The target was an ArsR family transcriptional regulator from Nitrospirota.

Target sequence: MEEHDAEFRRSILDYLVHHPGAKDTQEGVLNWWITAPCLDEGAERLAIEALDKLVAQGWVLKRDTSNQPIYSLNHAHLKEIRTFLTQDGNETRTS

Starting minibinder: QKYELTKESYKKFLNLAKIAKERFKDGIPLEEIEEQVDKFLSYFGEDAAEELRKIFYEILADVLQ

Predicted structure:
């Protein structure tokens, strides 16, 4: 359960590191930044929770608008995010 | 673990493809769009991934002119 949450956080961060100018709604994050084929209401809820955790951590910015919140990378933390991704799941990528 | 192609995973694929089409129309390079689709497809076995990839290009056909 917590491992799925971590996988969602990694997917979001991996996308943003490779597309640092990306901005999107929650739907875009769930369906474009997260590429795991998450299928049920529980998985969707965990993905939303993962996104909110990244906002609370300050690594993702959430900009409230009149329609829907827009999420984007906090560029001030890009180095920390890249370090996190390299240490936790990218076993061969950096060579 | 490879995912199976189910009603639910196919629905997620269709949502991804819809967004991909919109992003291509908004000027996102096709290479970036294909990267995301490939990441999604990597969760499936080769046969399912091949089938879904064909459907992806069919969905984008009218914007890839």
């Amino acid at each position: 359960m917590e491992e799925h949450d971590a996988e969602f956080r990694r997917s979001i961060l991996d996308y943003l590191v490779h597309h640092p100018g990306a901005k999107d709604t929650q739907e875009g994050v769930l369906n474009w930044w997260i590429t795991a084929p998450c299928l049920d209401e529980g998985a969707e809820r965990l993905a939303i929770e993962a996104l909110d955790k990244l906002v609370a951590q300050g690594w993702v910015l959430k900009r409230d608008t009149s329609n829907q919140p827009i999420y984007s990378l906090n560029h001030a933390h890009l180095k920390e995010i890249r370090t996190f991704l390299t240490q936790d799941g990218n076993e061969t990528r950096t060579s | 673990q490879k995912y199976e192609l189910t009603k639910e995973s196919y629905k997620k694929f269709l949502n991804l493809a819809k967004i991909a089409k919109e992003r291509f129309k908004d000027g996102i390079p096709l290479e970036e769009i294909e990267e995301q689709v490939d990441k999604f497809l990597s969760y499936f076995g080769e046969d399912a991934a091949e089938e879904l990839r064909k459907i992806f290009y069919e969905i984008l056909a009218d914007v890839l002119q």

All structures and outcomes described here were computed, not measured.

After Y43S, the binder likely bound more loosely than the starting design, which remained the incumbent. Tyr43, on binder helix 2, had rested against target Ala36 and Pro37. Serine kept only the proline contact, suggesting that a large ring covered this target loop better.

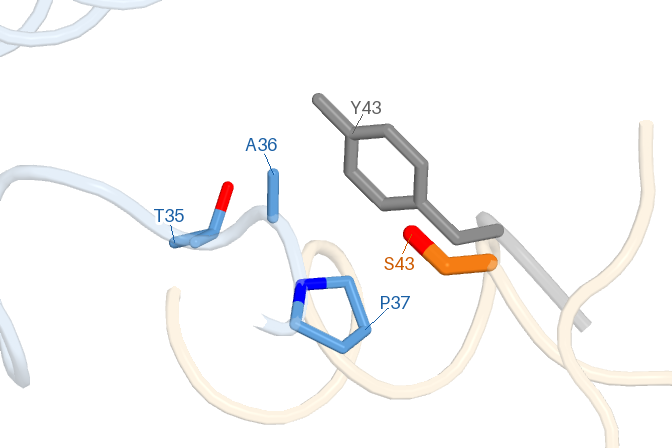
Y43S beside target Thr35, Ala36 and Pro37, with the old side chain gray, the new one orange and target residues blue. In every panel, a dashed line is a polar contact in that particular model; the text counts only contacts that most of the models share.

Carrying I19M, the binder was essentially unchanged in predicted binding, and the incumbent stayed. On binder helix 1, methionine kept isoleucine's contacts with target Asn31 and Trp32 and extended to Glu27 and Gly28. Binder Asn15 also settled against target Asn31, but the wider footprint brought no evident benefit.

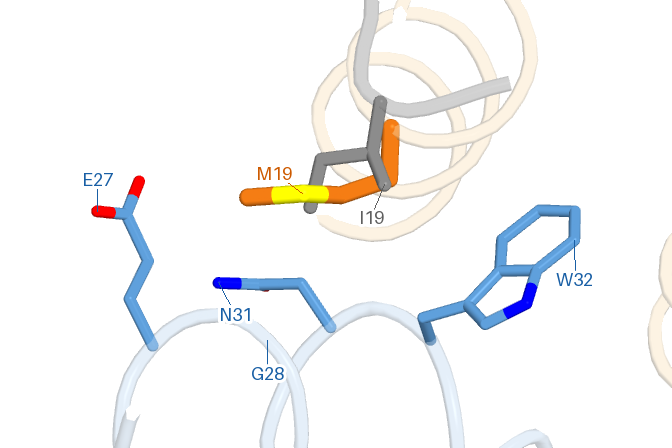
I19M with target Glu27, Gly28, Asn31 and Trp32.

With K12R+I19A, the modelled hold on the target tightened, and this candidate became the incumbent. On helix 1, binder Lys12 had touched target Leu39 and formed a salt bridge with Glu44. Arginine gave up that bridge but kept Leu39, added Pro37 and hydrogen-bonded to the target backbone at Leu30, Ile34 and Ala36. Its guanidinium group can donate to several carbonyls at once, which suits an exposed loop.

The smaller binder Ala19 retained target Trp32 but lost Asn31, while binder Gln36 and Val37 gained contacts with target Thr35 and Trp32, respectively. Neither mutation was tested alone, so the credit belonged to the pair.

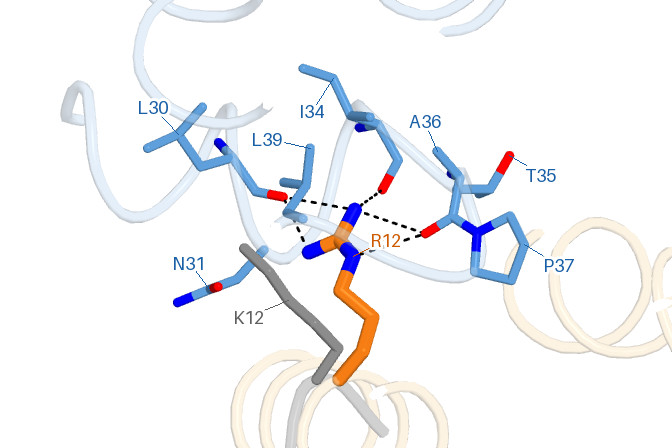
K12R among target Leu30, Ile34, Ala36, Pro37 and Leu39.

In terms of binding the target, L16Y presumably made the binder far inferior to the incumbent. Leu16, on binder helix 1, had lain against target Trp32. Tyrosine kept that contact, hydrogen-bonded to the tryptophan's backbone and reached target Asn31 and Thr35, while Thr35 exchanged binder Gln36 for Tyr43. The added contacts did not explain the loss, though the ring may have crowded a site suited to leucine.

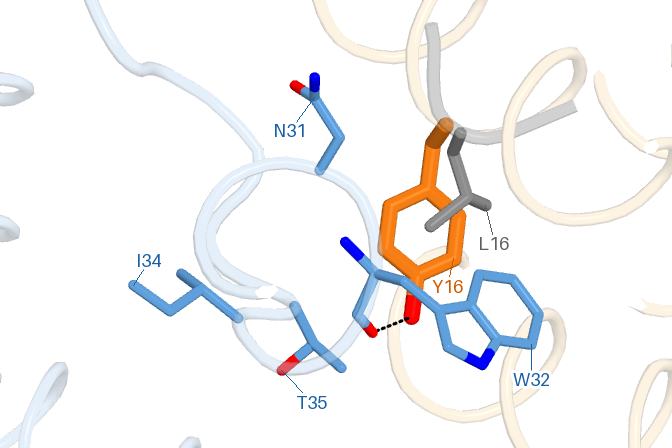
L16Y with target Asn31, Trp32, Ile34 and Thr35.

Against the incumbent, the R23L candidate roughly tied on predicted affinity and was not kept. Arg23, on binder helix 1, had paired with target Asp24 and leaned on Trp32. Leucine preserved only the tryptophan contact, so the salt bridge apparently contributed little, or nonpolar packing made up for it.

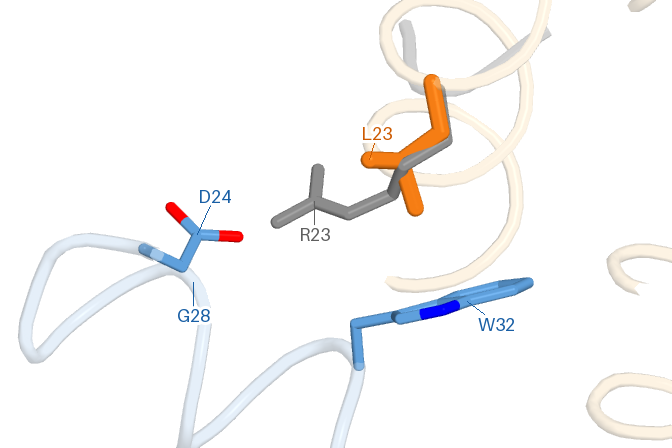
R23L near target Asp24, Gly28 and Trp32.

Versus the incumbent, F40I was predicted to bind worse. On binder helix 2, both side chains touched target Thr35 and Pro37, and binder Arg12 gained a contact with target Cys38. These contacts left the decline unexplained, but a flat phenyl ring may have fitted the loop better than branched isoleucine.

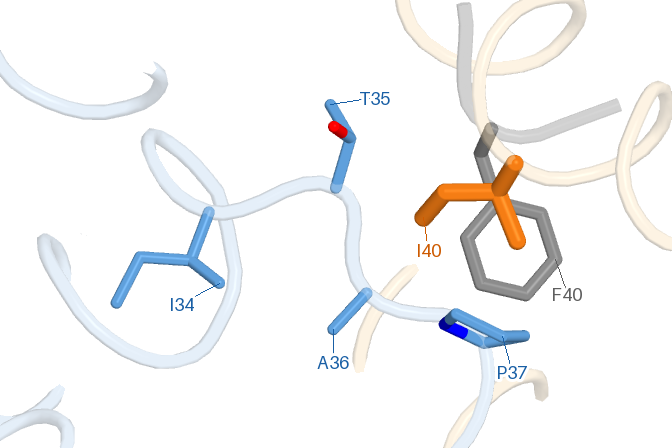
F40I beside the target loop from Ile34 to Pro37.

After V37L+F40E, the binder likely bound far more loosely than the incumbent. On helix 2, binder Val37 had touched target Trp32, and binder Phe40 had covered target Thr35 and Pro37. The candidate could not be placed reliably, leaving its contacts unknown. Burying a charge was a plausible cost, but the larger leucine could also have interfered.

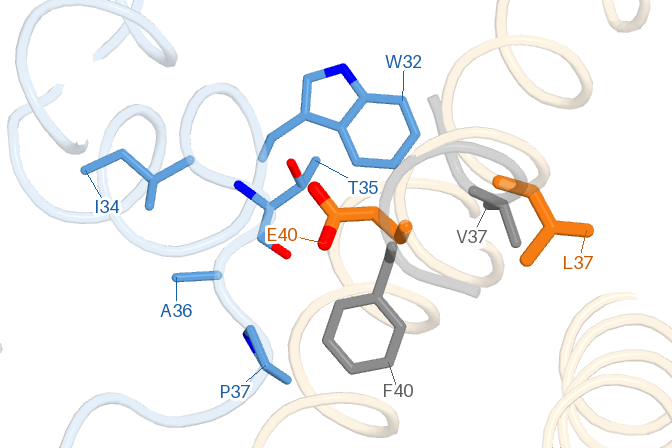
V37L+F40E laid onto the earlier design's pose, with target Trp32 and Ile34 to Pro37.

Carrying L16N, the binder was severely impaired in computed binding relative to the incumbent, and no dependable complex emerged. Asparagine is close to leucine in size but polar, so binder position 16 probably needed a hydrophobic surface against target Trp32.

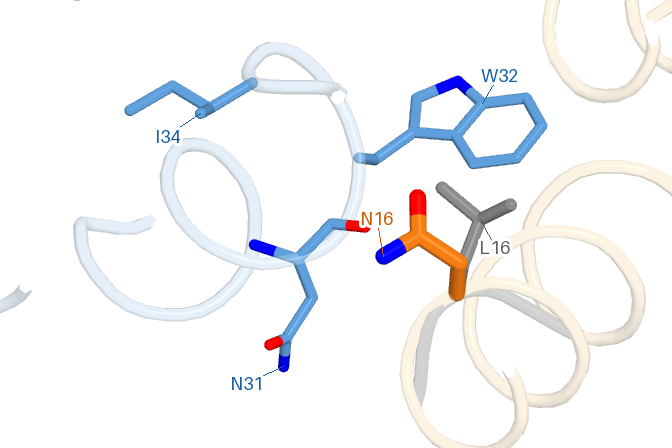
L16N superposed on the earlier design's pose, near target Asn31, Trp32 and Ile34.

With N15I, the predicted hold on the target tightened, giving a new incumbent. Asn15, on binder helix 1, had only grazed target Asn31, whereas isoleucine sat against it. Hydrogen bonds also appeared from binder Glu32 to target His19, binder Gln36 to the target Trp33 backbone, and binder Tyr43 to target Glu7. Better local packing, or isoleucine's greater helix propensity, may have helped seat the whole interface.

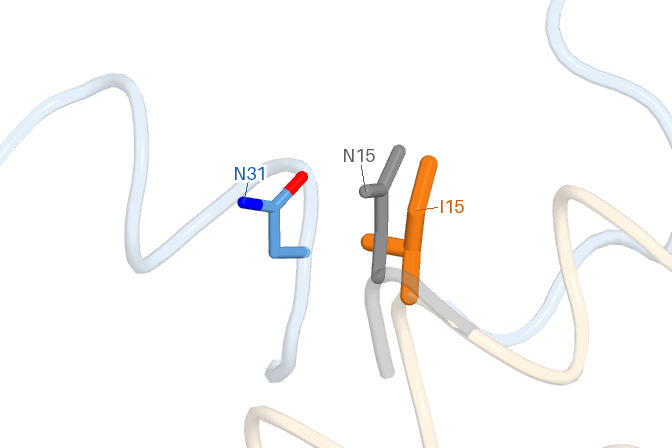
N15I next to target Asn31.

For target binding, Q36T presumably made the binder inferior to the incumbent. From helix 2, binder Gln36 had contacted target Tyr15, Trp32 and Thr35 and hydrogen-bonded to the backbone of Trp32 and Trp33. Threonine, probably too short to span that distance, retained only packing with Trp32. The bond from binder Glu32 to target His19 also disappeared.

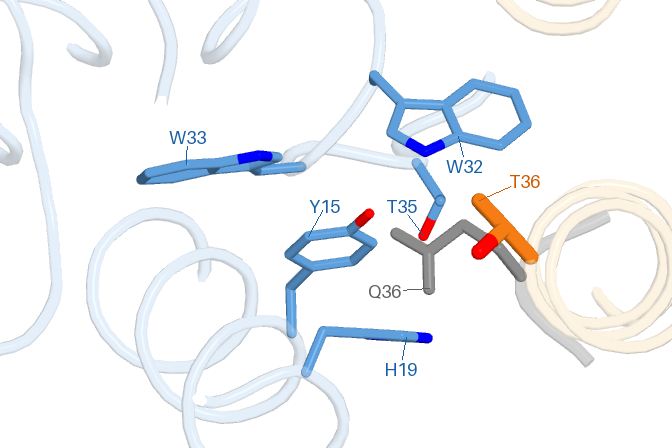
Q36T with target Tyr15, His19, Trp32, Trp33 and Thr35.

Against the incumbent, the Q36W candidate lost heavily on predicted affinity. Its position on the target was uncertain, but a rigid, bulky indole seemed unlikely to fit glutamine's space or reproduce its hydrogen bonds to the target backbone.

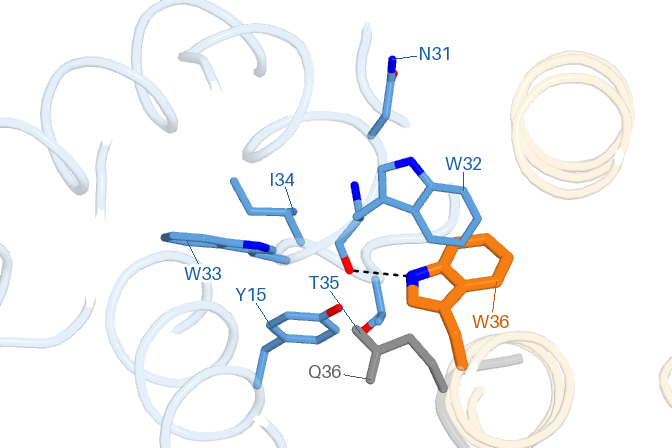
Q36W laid onto the earlier design's pose, with target Tyr15 and Asn31 to Thr35.

Versus the incumbent, A20S+I33F was expected to bind far worse. Binder Ala20 on helix 1 and Ile33 on helix 2 had both bordered target Trp32, and the candidate had no trustworthy docked arrangement. Added polarity, added bulk or both may have spoiled the tryptophan's pocket.

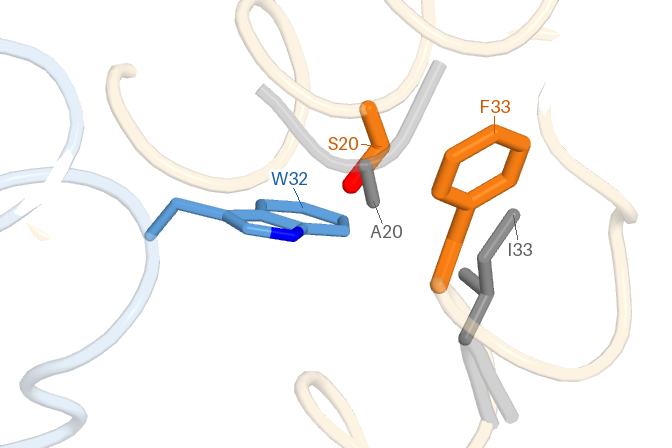
A20S+I33F around target Trp32.

After A19T+F40Y, the binder likely bound much more loosely. In the incumbent, binder Ala19 touched target Asn31 and Trp32, but threonine kept only Trp32. Binder Tyr40 preserved the phenyl ring's contacts with target Thr35, Ala36 and Pro37 and added a hydrogen bond to the Pro37 backbone. Meanwhile, binder Glu32 lost target His19, and binder Gln36 lost its bond to target Trp33. The new bond apparently could not offset these losses, and neither mutation could be blamed separately.

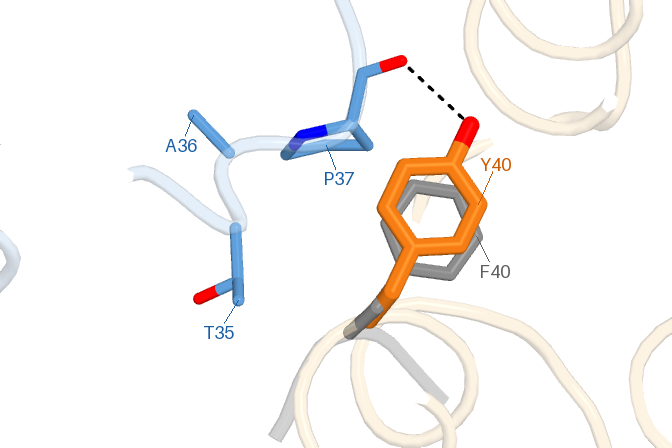
F40Y beside target Thr35, Ala36 and Pro37.

Carrying F56L, the binder was improved in predicted binding and replaced the incumbent. Position 56, on binder helix 3, made no sustained target contact with either side chain. Binder Arg12 lost its bond to the target Ala36 backbone, and binder Glu32 its packing with target His19. The contacts therefore did not explain the gain, which may have come from repacking within the binder.

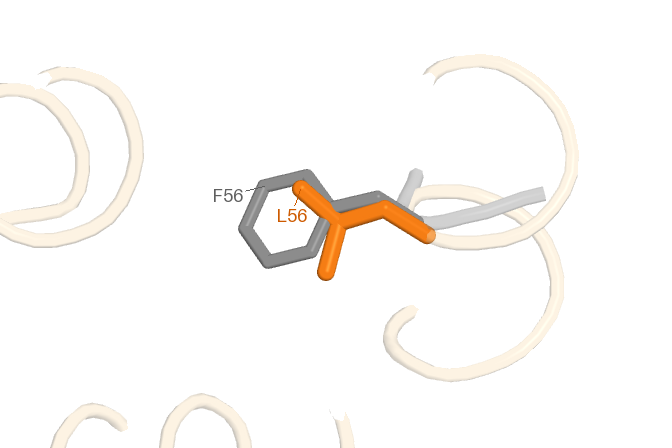
F56L, with no target residue close enough to be drawn.

With L16M+Q36T, the modelled hold on the target loosened sharply, and no reliable binding geometry was found. The pair altered both the binder leucine beside target Trp32 and the glutamine bonded to the target backbone. Q36T had already been unfavorable alone, so methionine's share remained unclear.

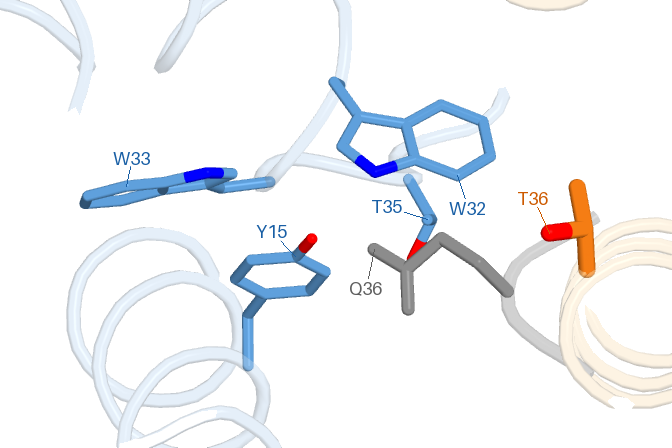
Q36T superposed on the earlier design's pose, with target Tyr15, Trp32, Trp33 and Thr35.

In terms of binding, Q36T alone presumably left the binder far inferior to the incumbent, which now included F56L. Threonine again kept only packing with target Trp32, losing Tyr15, Thr35 and the backbone bonds, and binder Ala19 lost target Asn31. A large drop thus did not require L16M, and the cost of Q36T appeared to depend on the surrounding sequence.

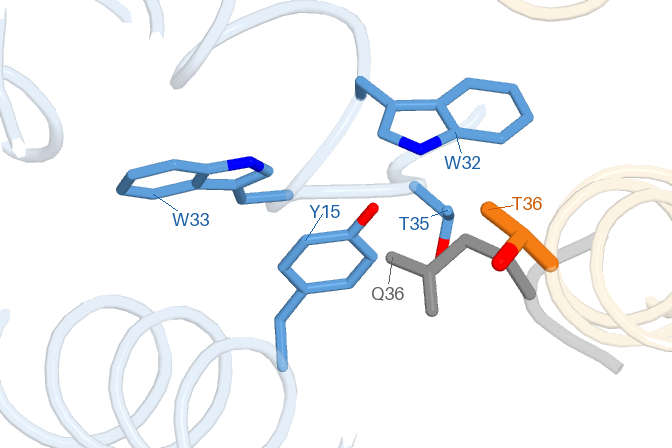
Q36T with target Tyr15, Trp32, Trp33 and Thr35.

The best design carried K12R+N15I+I19A+F56L. Its interface was modelled with confidence, and it was predicted to bind far better than the start.

Final sequence: QKYELTKESYKRFLILAKAAKERFKDGIPLEEIEEQVDKFLSYFGEDAAEELRKILYEILADVLQ

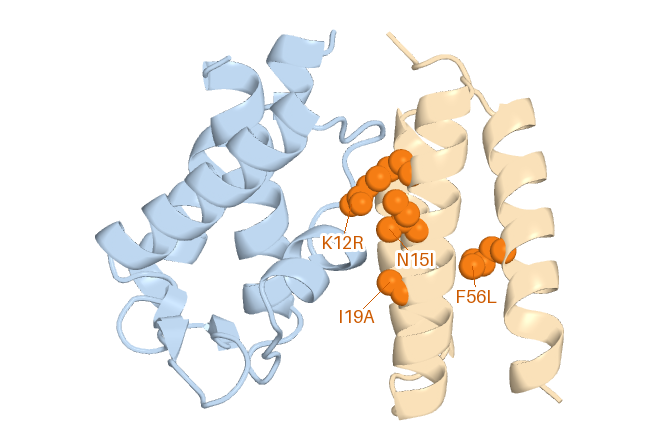
The final complex, with the target pale blue, the binder pale orange and side chains that differ from the start as orange spheres.

Overall, the predictions favored a snug nonpolar pocket for target Trp32, lined by binder Leu16, Ala19, Ala20, Ile33 and Val37, with Ile15 nearby against target Asn31. They also favored aromatic cover for target Pro37, supplied by binder Phe40 and Tyr43 alongside the untested Tyr3 and Phe44. Long polar side chains suited the target's exposed backbone, most clearly binder Gln36, and possibly Arg12, which arrived with Ala19. Binder Lys39 paired with target Asp14 but was never varied, whereas the salt bridge from binder Arg23 seemed replaceable. Away from the interface, leucine was preferred to phenylalanine at binder position 56.

The predictions disfavored tyrosine or asparagine at binder position 16, threonine or tryptophan at 36, and removal of the ring at 40 or 43. Paired mutations that added bulk and polarity around the pocket and loop also fared badly. Extra contacts alone were a poor guide to predicted binding.